This chapter section concerns a PIG-L family deacetylase from Candidatus Lokiarchaeota and a 65-residue minibinder designed against it.

The target chain is MTHKHYLMYEDNELPIVVPKRMMVLAGHPDDELISCGGTILKYQSLGSEILVVVATAGLGGYAKKEQKESIVDQRENELKRVSEVMNCEFIELGYSDMLINRKKISKLTNLIRDFKPHVILLPHHTDFHRVHRNLALISREAIYHCATGKAYGGHERSWIPLGVYYYESPSCKFQYIEGSVFIIVDIENFWEKKKEIFEHVYVSQKEVLERVIDWAEDTATLRGNEINSRYGESFMPETTYTPLKILLV

The starting binder, which serves as the first baseline, is GLLRIEELSPRRRERLYRLIEETVDELGVPPDEEVDVHVWVLNPDYAFVIFKAEKVEEPVVFRLS

Computed backbone of the complex, before any changes:
């Protein structure tokens, strides 16, 4: 029987904490790069372990057998390239839809318990795109269950993230949400790398890439100006289920 | 702000100490290595705790209720 030695300290001020593990929940491949690419690169440079969880392959509306197989192969190759270029782990859930159900909530609950993220980034629950919105709703429920115990047959120990944040997206622009309060991560030193990753991964989608890069640059410039920097990415804290203000710096 | 540990009910204080001891046991630190445990009681329901040792730094939130 081994005795452990520890000393307790009771400090008066909360420290600034760089999260050791960050989980990013994406509705489709590339959502994480579009909305969080600079932030991911920044926290990786500070030593954070990053896990990206991608819910769907983007097969809506056109799920014919021939198209489905081709799209899946293309997305797998792109995701592998993104994983290699960003040097972070990706998990594909492979859902064909984001209808809210117990199985999806259980899967996310257990992924969160297993990875033990200090920060979770997810789509906003009012996002105009149904896949994003439903992923947000599923994820909020999963986070609640992780915090409150043994729901969905997971680990016996709860896990409570330090912070949970919604990211801004083309289908959820924070300036149009009445009364919104959000924080801005300075990504000035990571913008060029983010743009370079776009160019490496999505070469075959030139028209779509141009529009996405235009939105991302315009939005990052707007948010950067609000914090006296060149580029920023915006996050809205989820305060219903978590006890801390997160340390996104 | 923050609460002192002595301001917790006896039940919640006992739970805090139990969670700390369980976490220290799970860190995988050599038995002769001392672990520094920094505690911030955020409110009666939650504590933020950072466990530090030579090769370990693990921030954790505990639910006390």
């Amino acid at each position: 029987m081994t005795h452990k030695h520890y000393l307790m300290y009771e400090d008066n001020e909360l420290p600034i904490v760089v999260p050791k593990r960050m989980m990013v929940l994406a509705g489709h491949p590339d959502d994480e790069l579009i909305s969080c690419g600079g932030t991911i690169l920044k926290y990786q440079s500070l030593g954070s372990e990053i896990l990206v969880v991608v819910a769907t392959a983007g097969l809506g509306g056109y799920a014919k057998k021939e198209q489905k197989e081709s799209i899946v192969d293309q997305r797998e190759n792109e995701l592998k390239r993104v994983s290699e270029v960003m040097n972070c782990e990706f998990i594909e859930l492979g859902y064909s839809d984001m209808l809210i159900n117990r199985k999806k909530i259980s899967k996310l609950t257990n992924l969160i318990r297993d990875f033990k993220p200090h920060v979770i980034l997810l789509p906003h629950h009012t996002d105009f795109h149904r896949v994003h919105r439903n992923l947000a709703l599923i994820s909020r429920e999963a986070i609640y269950h992780c915090a409150t115990g043994k729901a969905y047959g997971g680990h016996e120990r709860s896990w409570i993230p330090l912070g949970v944040y919604y990211y801004e997206s083309p289908s959820c622009k924070f300036q149009y949400i009445e009364g919104s309060v959000f924080i801005i991560v300075d990504i000035e030193n990571f913008w060029e790398k983010k743009k370079e990753i776009f160019e490496h991964v999505y070469v075959s989608q030139k028209e779509v890439l141009e529009r996405v890069i235009d939105w991302a640059e315009d939005t990052a410039t707007l948010r950067g100006n609000e914090i006296n920097s060149r580029y920023g990415e915006s996050f809205m804290p989820e305060t219903t289920y978590t006890p801390l203000k997160i340390l996104l710096v | 702000g923050l609460l002192r540990i002595e301001e917790l009910s006896p039940r919640r204080r006992e739970r805090l100490y139990r969670l700390i001891e369980e976490t220290v046991d799970e860190l995988g630190v050599p038995p002769d290595e001392e672990v520094d445990v920094h505690v911030w009681v955020l409110n009666p329901d939650y504590a933020f705790v950072i466990f530090k040792a030579e090769k370990v730094e693990e921030p954790v939130v505990f639910r006390l209720s």

The structures and the binding outcomes below are all computed, the outcomes being judged from the interfaces of predicted structures, and nothing here has been measured.

The first variant carries four swaps: arginine 4 to glutamine, glutamate 34 to leucine, valine 37 to arginine and glutamate 58 to lysine. Against the target, this form is predicted to perform far worse than the baseline, which stays unchanged. In the baseline, Arg4, in the N-terminal loop, forms a salt bridge with target Glu10, and Glu58, on the third strand, forms one with target Arg21. Val37, on the first strand, lies against target Tyr6 and Met8, while Glu34 touches His5 and Leu7. The variant has no reliably predicted pose, so its new contacts are unknown. Two swaps remove or reverse a charge that is paired in the baseline, which may contribute, but the four effects cannot be separated.

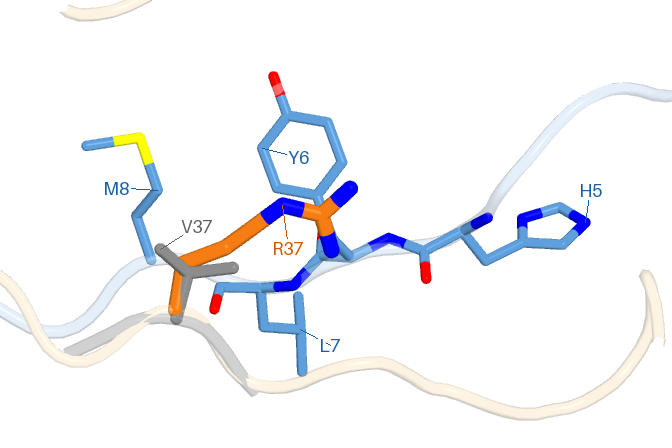
Valine 37 to arginine, laid onto the earlier design's pose, with the old side chain gray, the new one orange and the target's His5, Tyr6, Leu7 and Met8 blue. In every panel, a dashed line is a polar contact in that particular model; the description keeps to bonds found in a majority of the models.

The next variant combines histidine 38 to isoleucine, on the first strand, with valine 61 to isoleucine, on the third. Binding of the target after these swaps is predicted to remain comparable, and neither is carried forward. His38 contacts target Tyr9 and hydrogen-bonds to Asp11; Ile38 keeps only marginal contact with both. Residue 61 moves from target Ile160 and Leu162 to Leu244 and Leu247, and its backbone now pairs with that of Leu244. The lost polar contact and the new greasy ones may roughly offset each other.

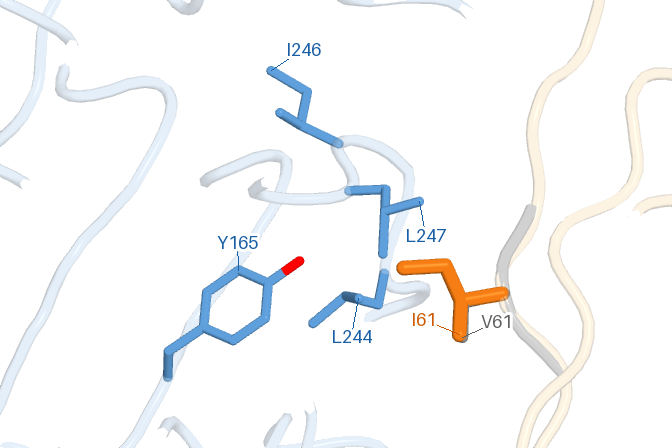
Valine 61 to isoleucine, with the old binder laid onto the new pose, near target Tyr165, Leu244, Ile246 and Leu247.

A single swap follows on the second strand, tyrosine 46 to arginine. Once it is adopted, the binder is predicted to bind the target far more loosely, and the baseline keeps its tyrosine. Tyr46 rests against target Ile160 and Pro243, both nonpolar. With arginine the model finds no dependable placement for the binder, plausibly because a charged side chain is a poor match for that surface.

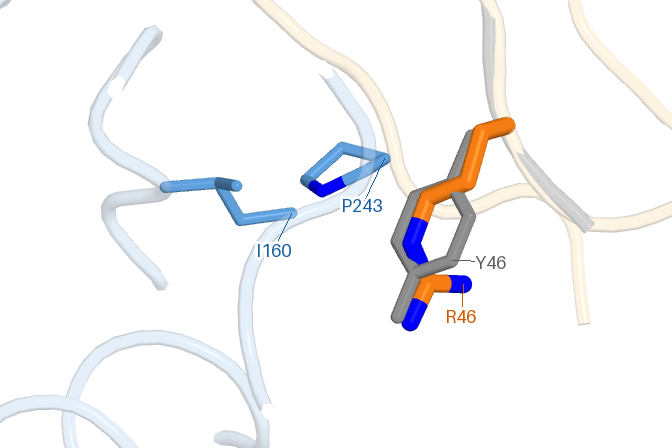
Tyrosine 46 to arginine, laid onto the earlier design's pose, near target Ile160 and Pro243.

Four swaps then come together: leucine 2 to lysine, aspartate 36 to tyrosine, proline 59 to tyrosine and arginine 63 to aspartate. The predicted outcome is a severely destabilized complex with the target, and none of the four is kept. In the baseline, Leu2 touches target Asn12, Asp36 hydrogen-bonds to Tyr9, and Pro59 sits among Val17, Lys20, His118 and Leu162. Arg63 makes only slight contact. No trustworthy pose remains to show what replaces these contacts. The bulk of tyrosine at the crowded position 59 may be one difficulty, though the variant does not isolate it.

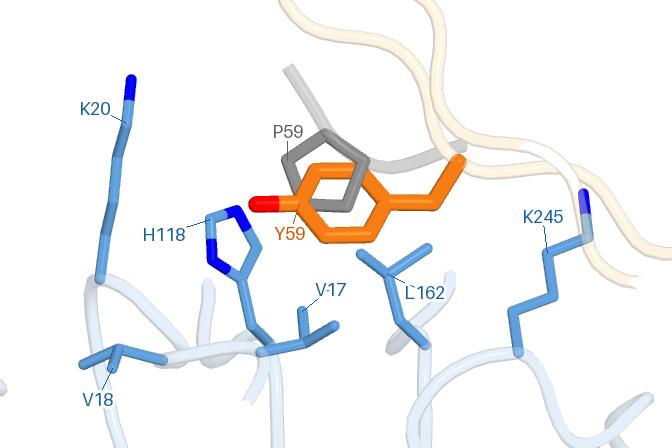
Proline 59 to tyrosine, near target Val17, Val18, Lys20, His118, Leu162 and Lys245.

Another group of four consists of proline 31 to serine, glutamate 34 to serine, leucine 42 to phenylalanine and valine 61 to tryptophan. If the binder is given these swaps, it will likely bind the target much worse, so the baseline again stands. Pro31 makes only slight contact, whereas Glu34 touches target His5 and Leu7, Leu42 touches Leu14, and Val61 touches Ile160 and Leu162. The variant's pose is too uncertain to interpret. Tryptophan is far larger than valine and may not fit at position 61, but the other swaps could matter as much.

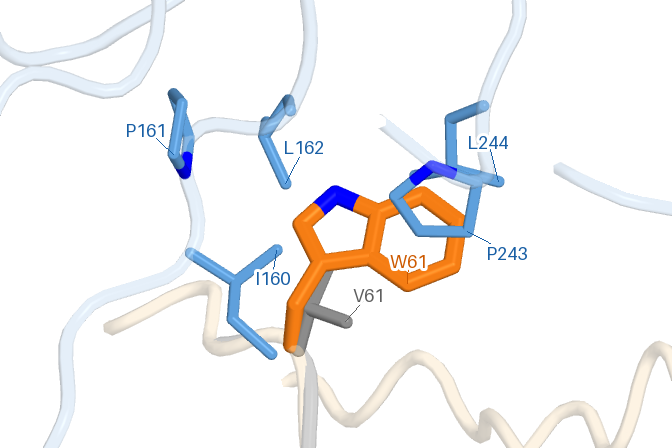
Valine 61 to tryptophan, laid onto the earlier design's pose, near target Ile160, Pro161, Leu162, Pro243 and Leu244.

Next comes a single swap on the first strand, tryptophan 40 to tyrosine. Per the model, it probably boosts affinity for the target, and tyrosine 40 joins the baseline. Both side chains lie against target Asp11, Glu13, Leu14 and Pro15. Tryptophan hydrogen-bonds to the backbone of Glu13, whereas tyrosine hydrogen-bonds to Asp11. A smaller aromatic ring bearing a hydroxyl seems to suit this mixed polar and nonpolar patch. Nearby, Leu42 gains contact with target Leu247, and Asp45 and Tyr46 gain contact with Val181.

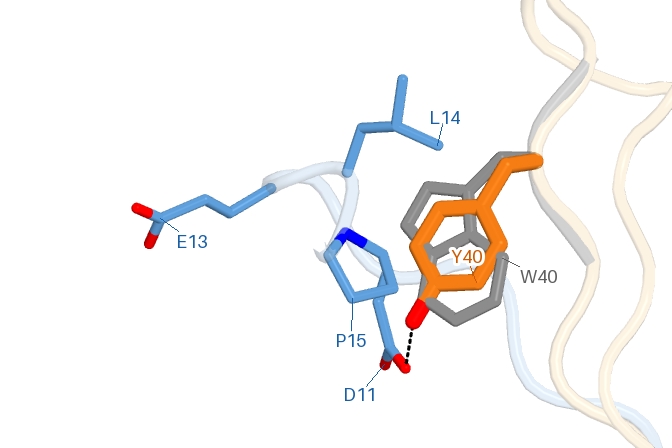
Tryptophan 40 to tyrosine, with the old binder laid onto the new pose, near target Asp11, Glu13, Leu14 and Pro15.

On this new baseline, glutamate 21 to glutamine, in the first helix, is paired with valine 61 to tyrosine. Against the target, the double variant is predicted to perform far worse than the baseline, and neither swap is retained. Gln21 exchanges a hydrogen bond to target Tyr6 for one to the backbone of Lys4, and also touches His3. At position 61, valine contacts Leu244 and Leu247 in the current baseline and pairs with the backbone of Leu244; tyrosine instead meets Ile160, Pro161 and Leu162. The whole pose shifts, perhaps because the larger ring cannot occupy valine's place, although the pair leaves the cause open.

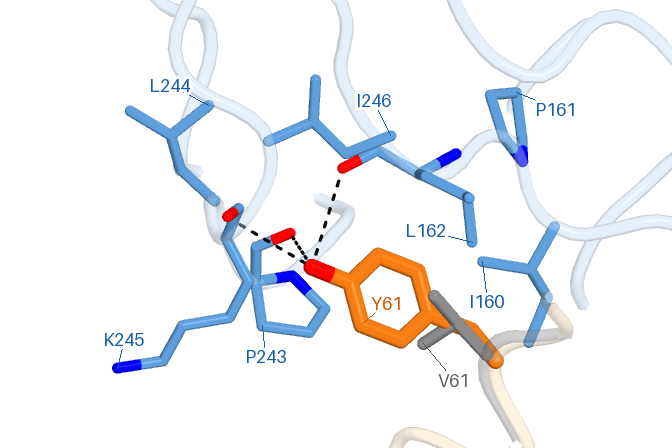
Valine 61 to tyrosine, with the old binder laid onto the new pose, near target Ile160, Pro161, Leu162, Pro243, Leu244, Lys245 and Ile246.

Two aromatic positions change in the following variant: tyrosine 40 to phenylalanine and phenylalanine 48 to arginine. Binding of the target is predicted to deteriorate greatly, and both original residues stay. Phenylalanine 40 lacks the hydroxyl that lets tyrosine hydrogen-bond to target Asp11. On the second strand, Phe48 lies against Leu14 and Leu247, where arginine brings charge to a greasy contact. Either change could plausibly hurt, but the binder is not placed confidently and the two are not tested apart.

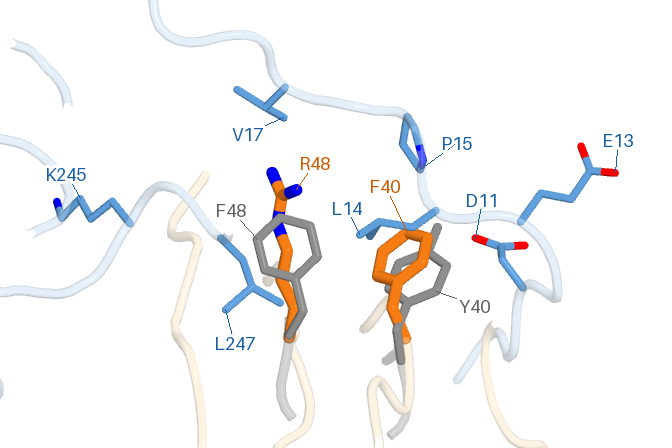
Tyrosine 40 to phenylalanine and phenylalanine 48 to arginine, near target Asp11, Glu13, Leu14, Pro15, Val17, Lys245 and Leu247.

A further variant joins aspartate 25 to glutamate, aspartate 32 to serine, tyrosine 40 to asparagine and proline 59 to glutamate. Once these are adopted, the binder is predicted to bind the target much more loosely, and all four are set aside. Asp25 and Asp32 have only faint contact with the target, and Pro59 now touches Lys245. Tyr40 has the most to lose, since asparagine has no aromatic ring to cover Leu14 and Pro15. That is only a plausible contribution, as the variant yields no firm pose.

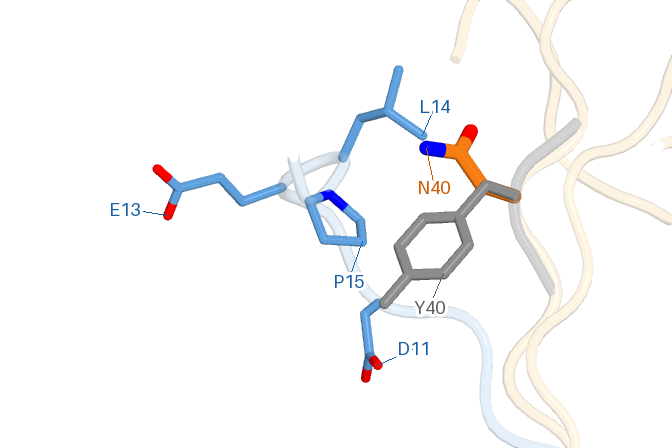
Tyrosine 40 to asparagine, laid onto the earlier design's pose, near target Asp11, Glu13, Leu14 and Pro15.

Glutamate 34 to valine, in the loop before the first strand, is then combined with aspartate 36 to proline, at the start of that strand. The predicted outcome is a more stable complex with the target, and both swaps enter the baseline. Val34 touches target Tyr6 as well as Leu7, while Pro36 keeps contact with Tyr9 but gives up aspartate's hydrogen bond to it. Contacts made by Leu2 and Arg4 also disappear, so the contacts do not fully account for the gain. An uncharged side chain beside Leu7 may help, but the two swaps share the credit.

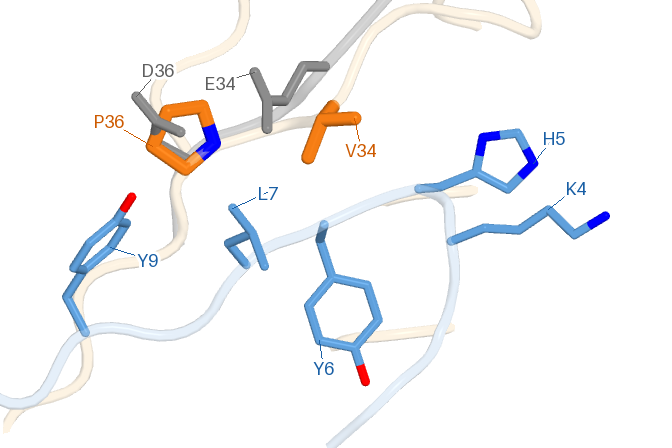
Glutamate 34 to valine and aspartate 36 to proline, near target Lys4, His5, Tyr6, Leu7 and Tyr9.

At the end of the first strand, asparagine 43 is changed to glutamine. If the binder is given this swap, it will likely bind the target far worse, so asparagine remains. Both side chains hydrogen-bond to the backbone of target Phe182, yet Tyr46 loses its contact with Phe182. The longer glutamine may disturb the local fit, though this small change in contacts hardly explains so large a drop.

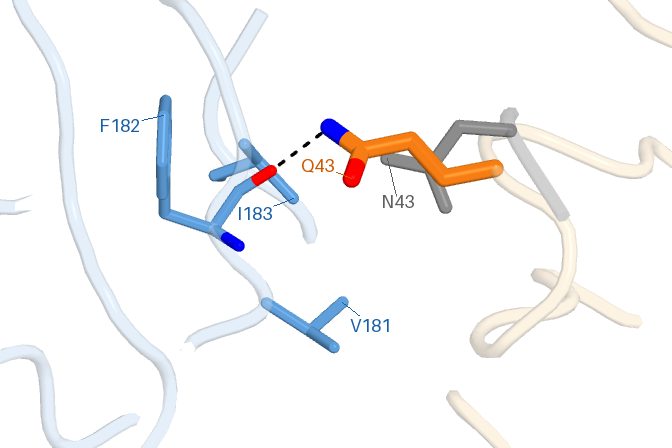
Asparagine 43 to glutamine, near target Val181, Phe182 and Ile183.

The same position is tried with asparagine 43 to phenylalanine. Per the model, this probably lowers affinity for the target by a wide margin, and the baseline is unchanged. Phenylalanine cannot supply the side-chain hydrogen bond that asparagine makes to the backbone of Phe182, and it is much bulkier. Either property could be responsible; the predicted pose is too unsure to say which.

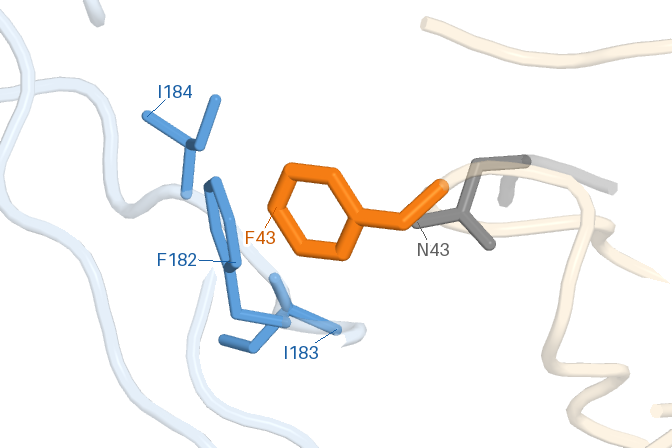
Asparagine 43 to phenylalanine, laid onto the earlier design's pose, near target Phe182, Ile183 and Ile184.

Four swaps now arrive as a set: isoleucine 20 to valine and glutamate 21 to glutamine in the first helix, phenylalanine 48 to tyrosine on the second strand, and proline 59 to serine on the third. Against the target, this form is predicted to perform better than the baseline, and all four are carried forward. Val20 touches target Met8 as well as Tyr6. Gln21 keeps Tyr6, adds His3 and hydrogen-bonds to the backbone of Lys4. Tyr48 retains the contacts with Leu14 and Leu247, and Ser59 hydrogen-bonds to the backbone of Lys245, which proline's side chain cannot do. The added polar contacts may help, but no single swap can claim the gain.

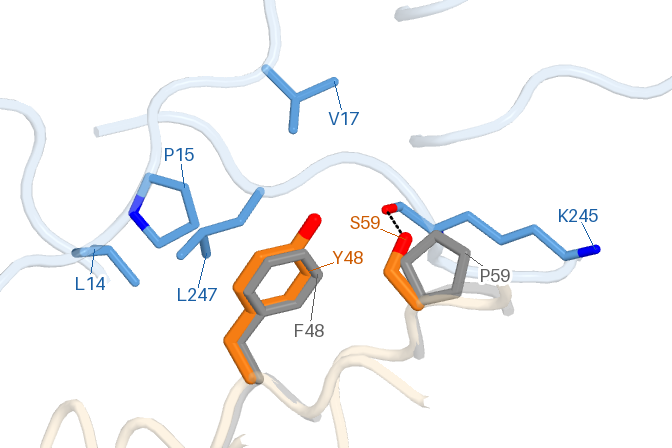
Phenylalanine 48 to tyrosine and proline 59 to serine, near target Leu14, Pro15, Val17, Lys245 and Leu247.

Histidine 38 to tyrosine returns to the first strand. Binding of the target is predicted to deteriorate sharply after this swap, and histidine stays. Tyr38 still touches target Tyr9 and reaches Leu14 and Pro15, but histidine's hydrogen bond to Asp11 is gone. The pose shifts, and Tyr40 also loses its contact with Asp11. The larger ring may crowd its neighbor.

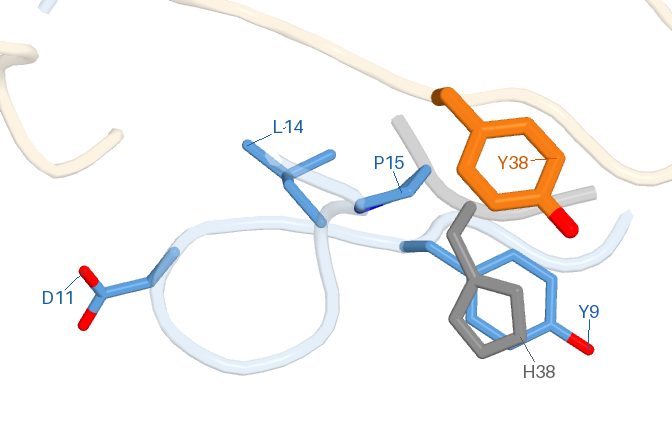
Histidine 38 to tyrosine, near target Tyr9, Asp11, Leu14 and Pro15.

On the second strand, tyrosine 48 is changed to histidine. Once this variant is adopted, the binder is predicted to bind the target more loosely, and tyrosine is kept. Both residues touch target Leu14 and Leu247, so the listed contacts do not explain the loss. Histidine's smaller, more polar ring may simply cover these leucines less well.

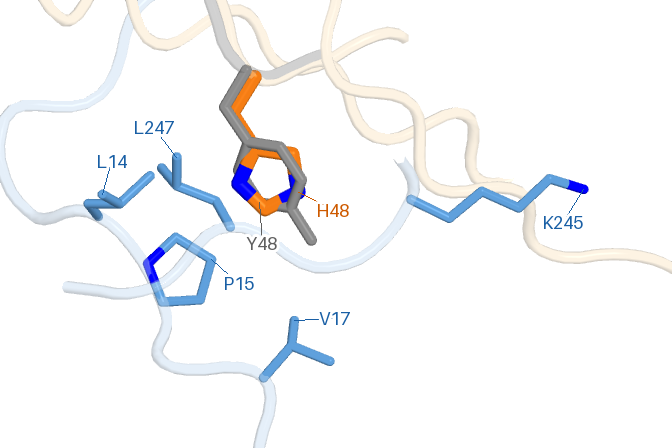
Tyrosine 48 to histidine, near target Leu14, Pro15, Val17, Lys245 and Leu247.

Position 61 is tested alone with valine 61 to methionine. The predicted outcome is a destabilized complex with the target, and the baseline retains valine. Methionine keeps the backbone pairing and contact with Leu244 but loses Leu247; elsewhere, Tyr46 loses Ile183. Its longer, more flexible side chain may fit this site less neatly.

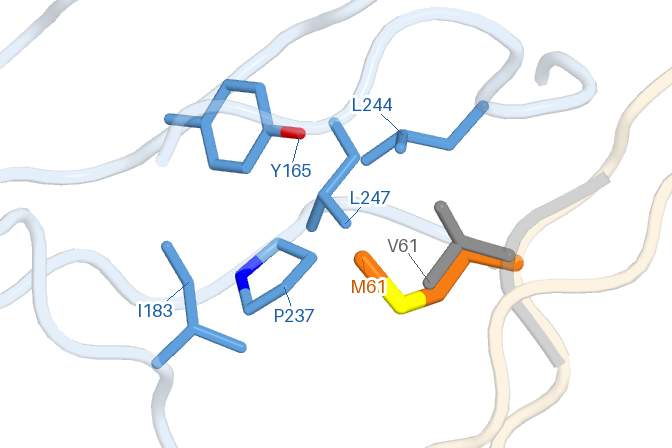
Valine 61 to methionine, near target Tyr165, Ile183, Pro237, Leu244 and Leu247.

On the first strand, leucine 42 is changed to arginine. If the binder is given this swap, it will likely bind the target worse, and leucine remains. Leu42 lies against target Leu14 and Leu247; arginine makes only glancing contact with Leu14, Ile184, Ile227 and Val249. A charged side chain is probably ill suited to such nonpolar surroundings.

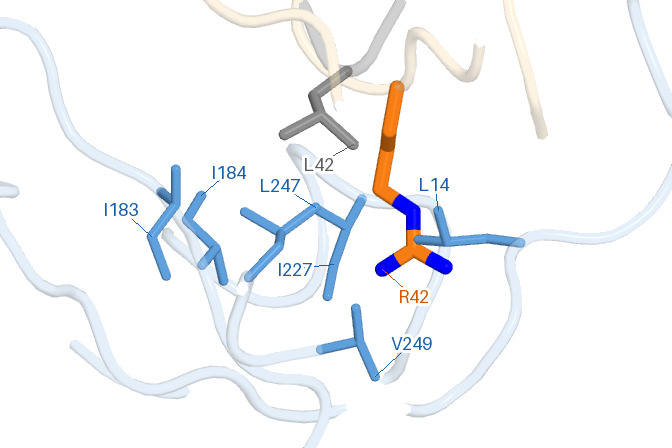
Leucine 42 to arginine, near target Leu14, Ile183, Ile184, Ile227, Leu247 and Val249.

The best design overall is therefore the one from the set of four with Val20, Gln21, Tyr48 and Ser59, which also carries Tyr40, Val34 and Pro36, and it is predicted to bind far better than the starting design: GLLRIEELSPRRRERLYRLVQETVDELGVPPDEVVPVHVYVLNPDYAYVIFKAEKVEESVVFRLS

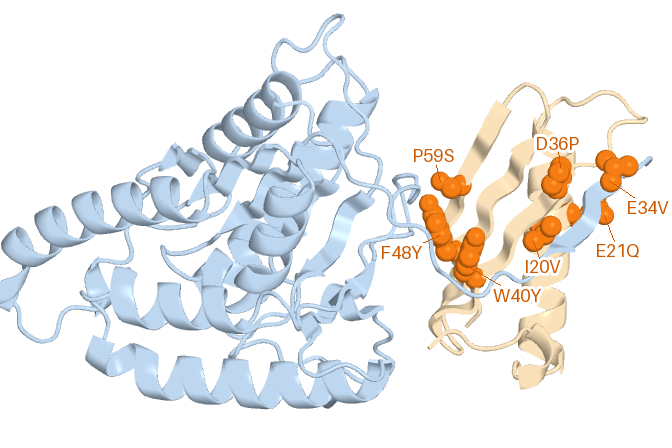
The whole final complex, with the target pale blue, the binder pale orange and the side chains that differ from the start shown as orange spheres.

Taken together, the predictions favor a binder whose first strand lines up with target residues 5 to 9, where the backbones of Val35, Val37 and Val39 hydrogen-bond with those of His5, Leu7 and Tyr9. Beside it, position 40 favors tyrosine, which combines an aromatic ring with a hydrogen bond to Asp11; tryptophan is predicted to be weaker, and phenylalanine and asparagine fail only in company with other swaps. Position 38 suits histidine, with isoleucine tolerated alongside a second change and tyrosine strongly disfavored. Position 43 calls for asparagine, since even glutamine, which keeps the hydrogen bond, is predicted to cost a great deal.

The nonpolar patch around Leu14 and Leu247 favors leucine at position 42 and tyrosine at 48, while position 46 needs its tyrosine rather than arginine. Position 61 favors compact valine, with isoleucine apparently tolerated; methionine is predicted to be worse, and the larger aromatics appear only in failing combinations. Valine 34, proline 36, valine 20, glutamine 21 and serine 59 belong to favorable sets, so their separate worth remains open. Above all, the predictions advise against placing arginine on the greasy surfaces met by positions 42 and 46, and against enlarging side chains where the fit is already close. Whether any of these designs truly binds remains unknown.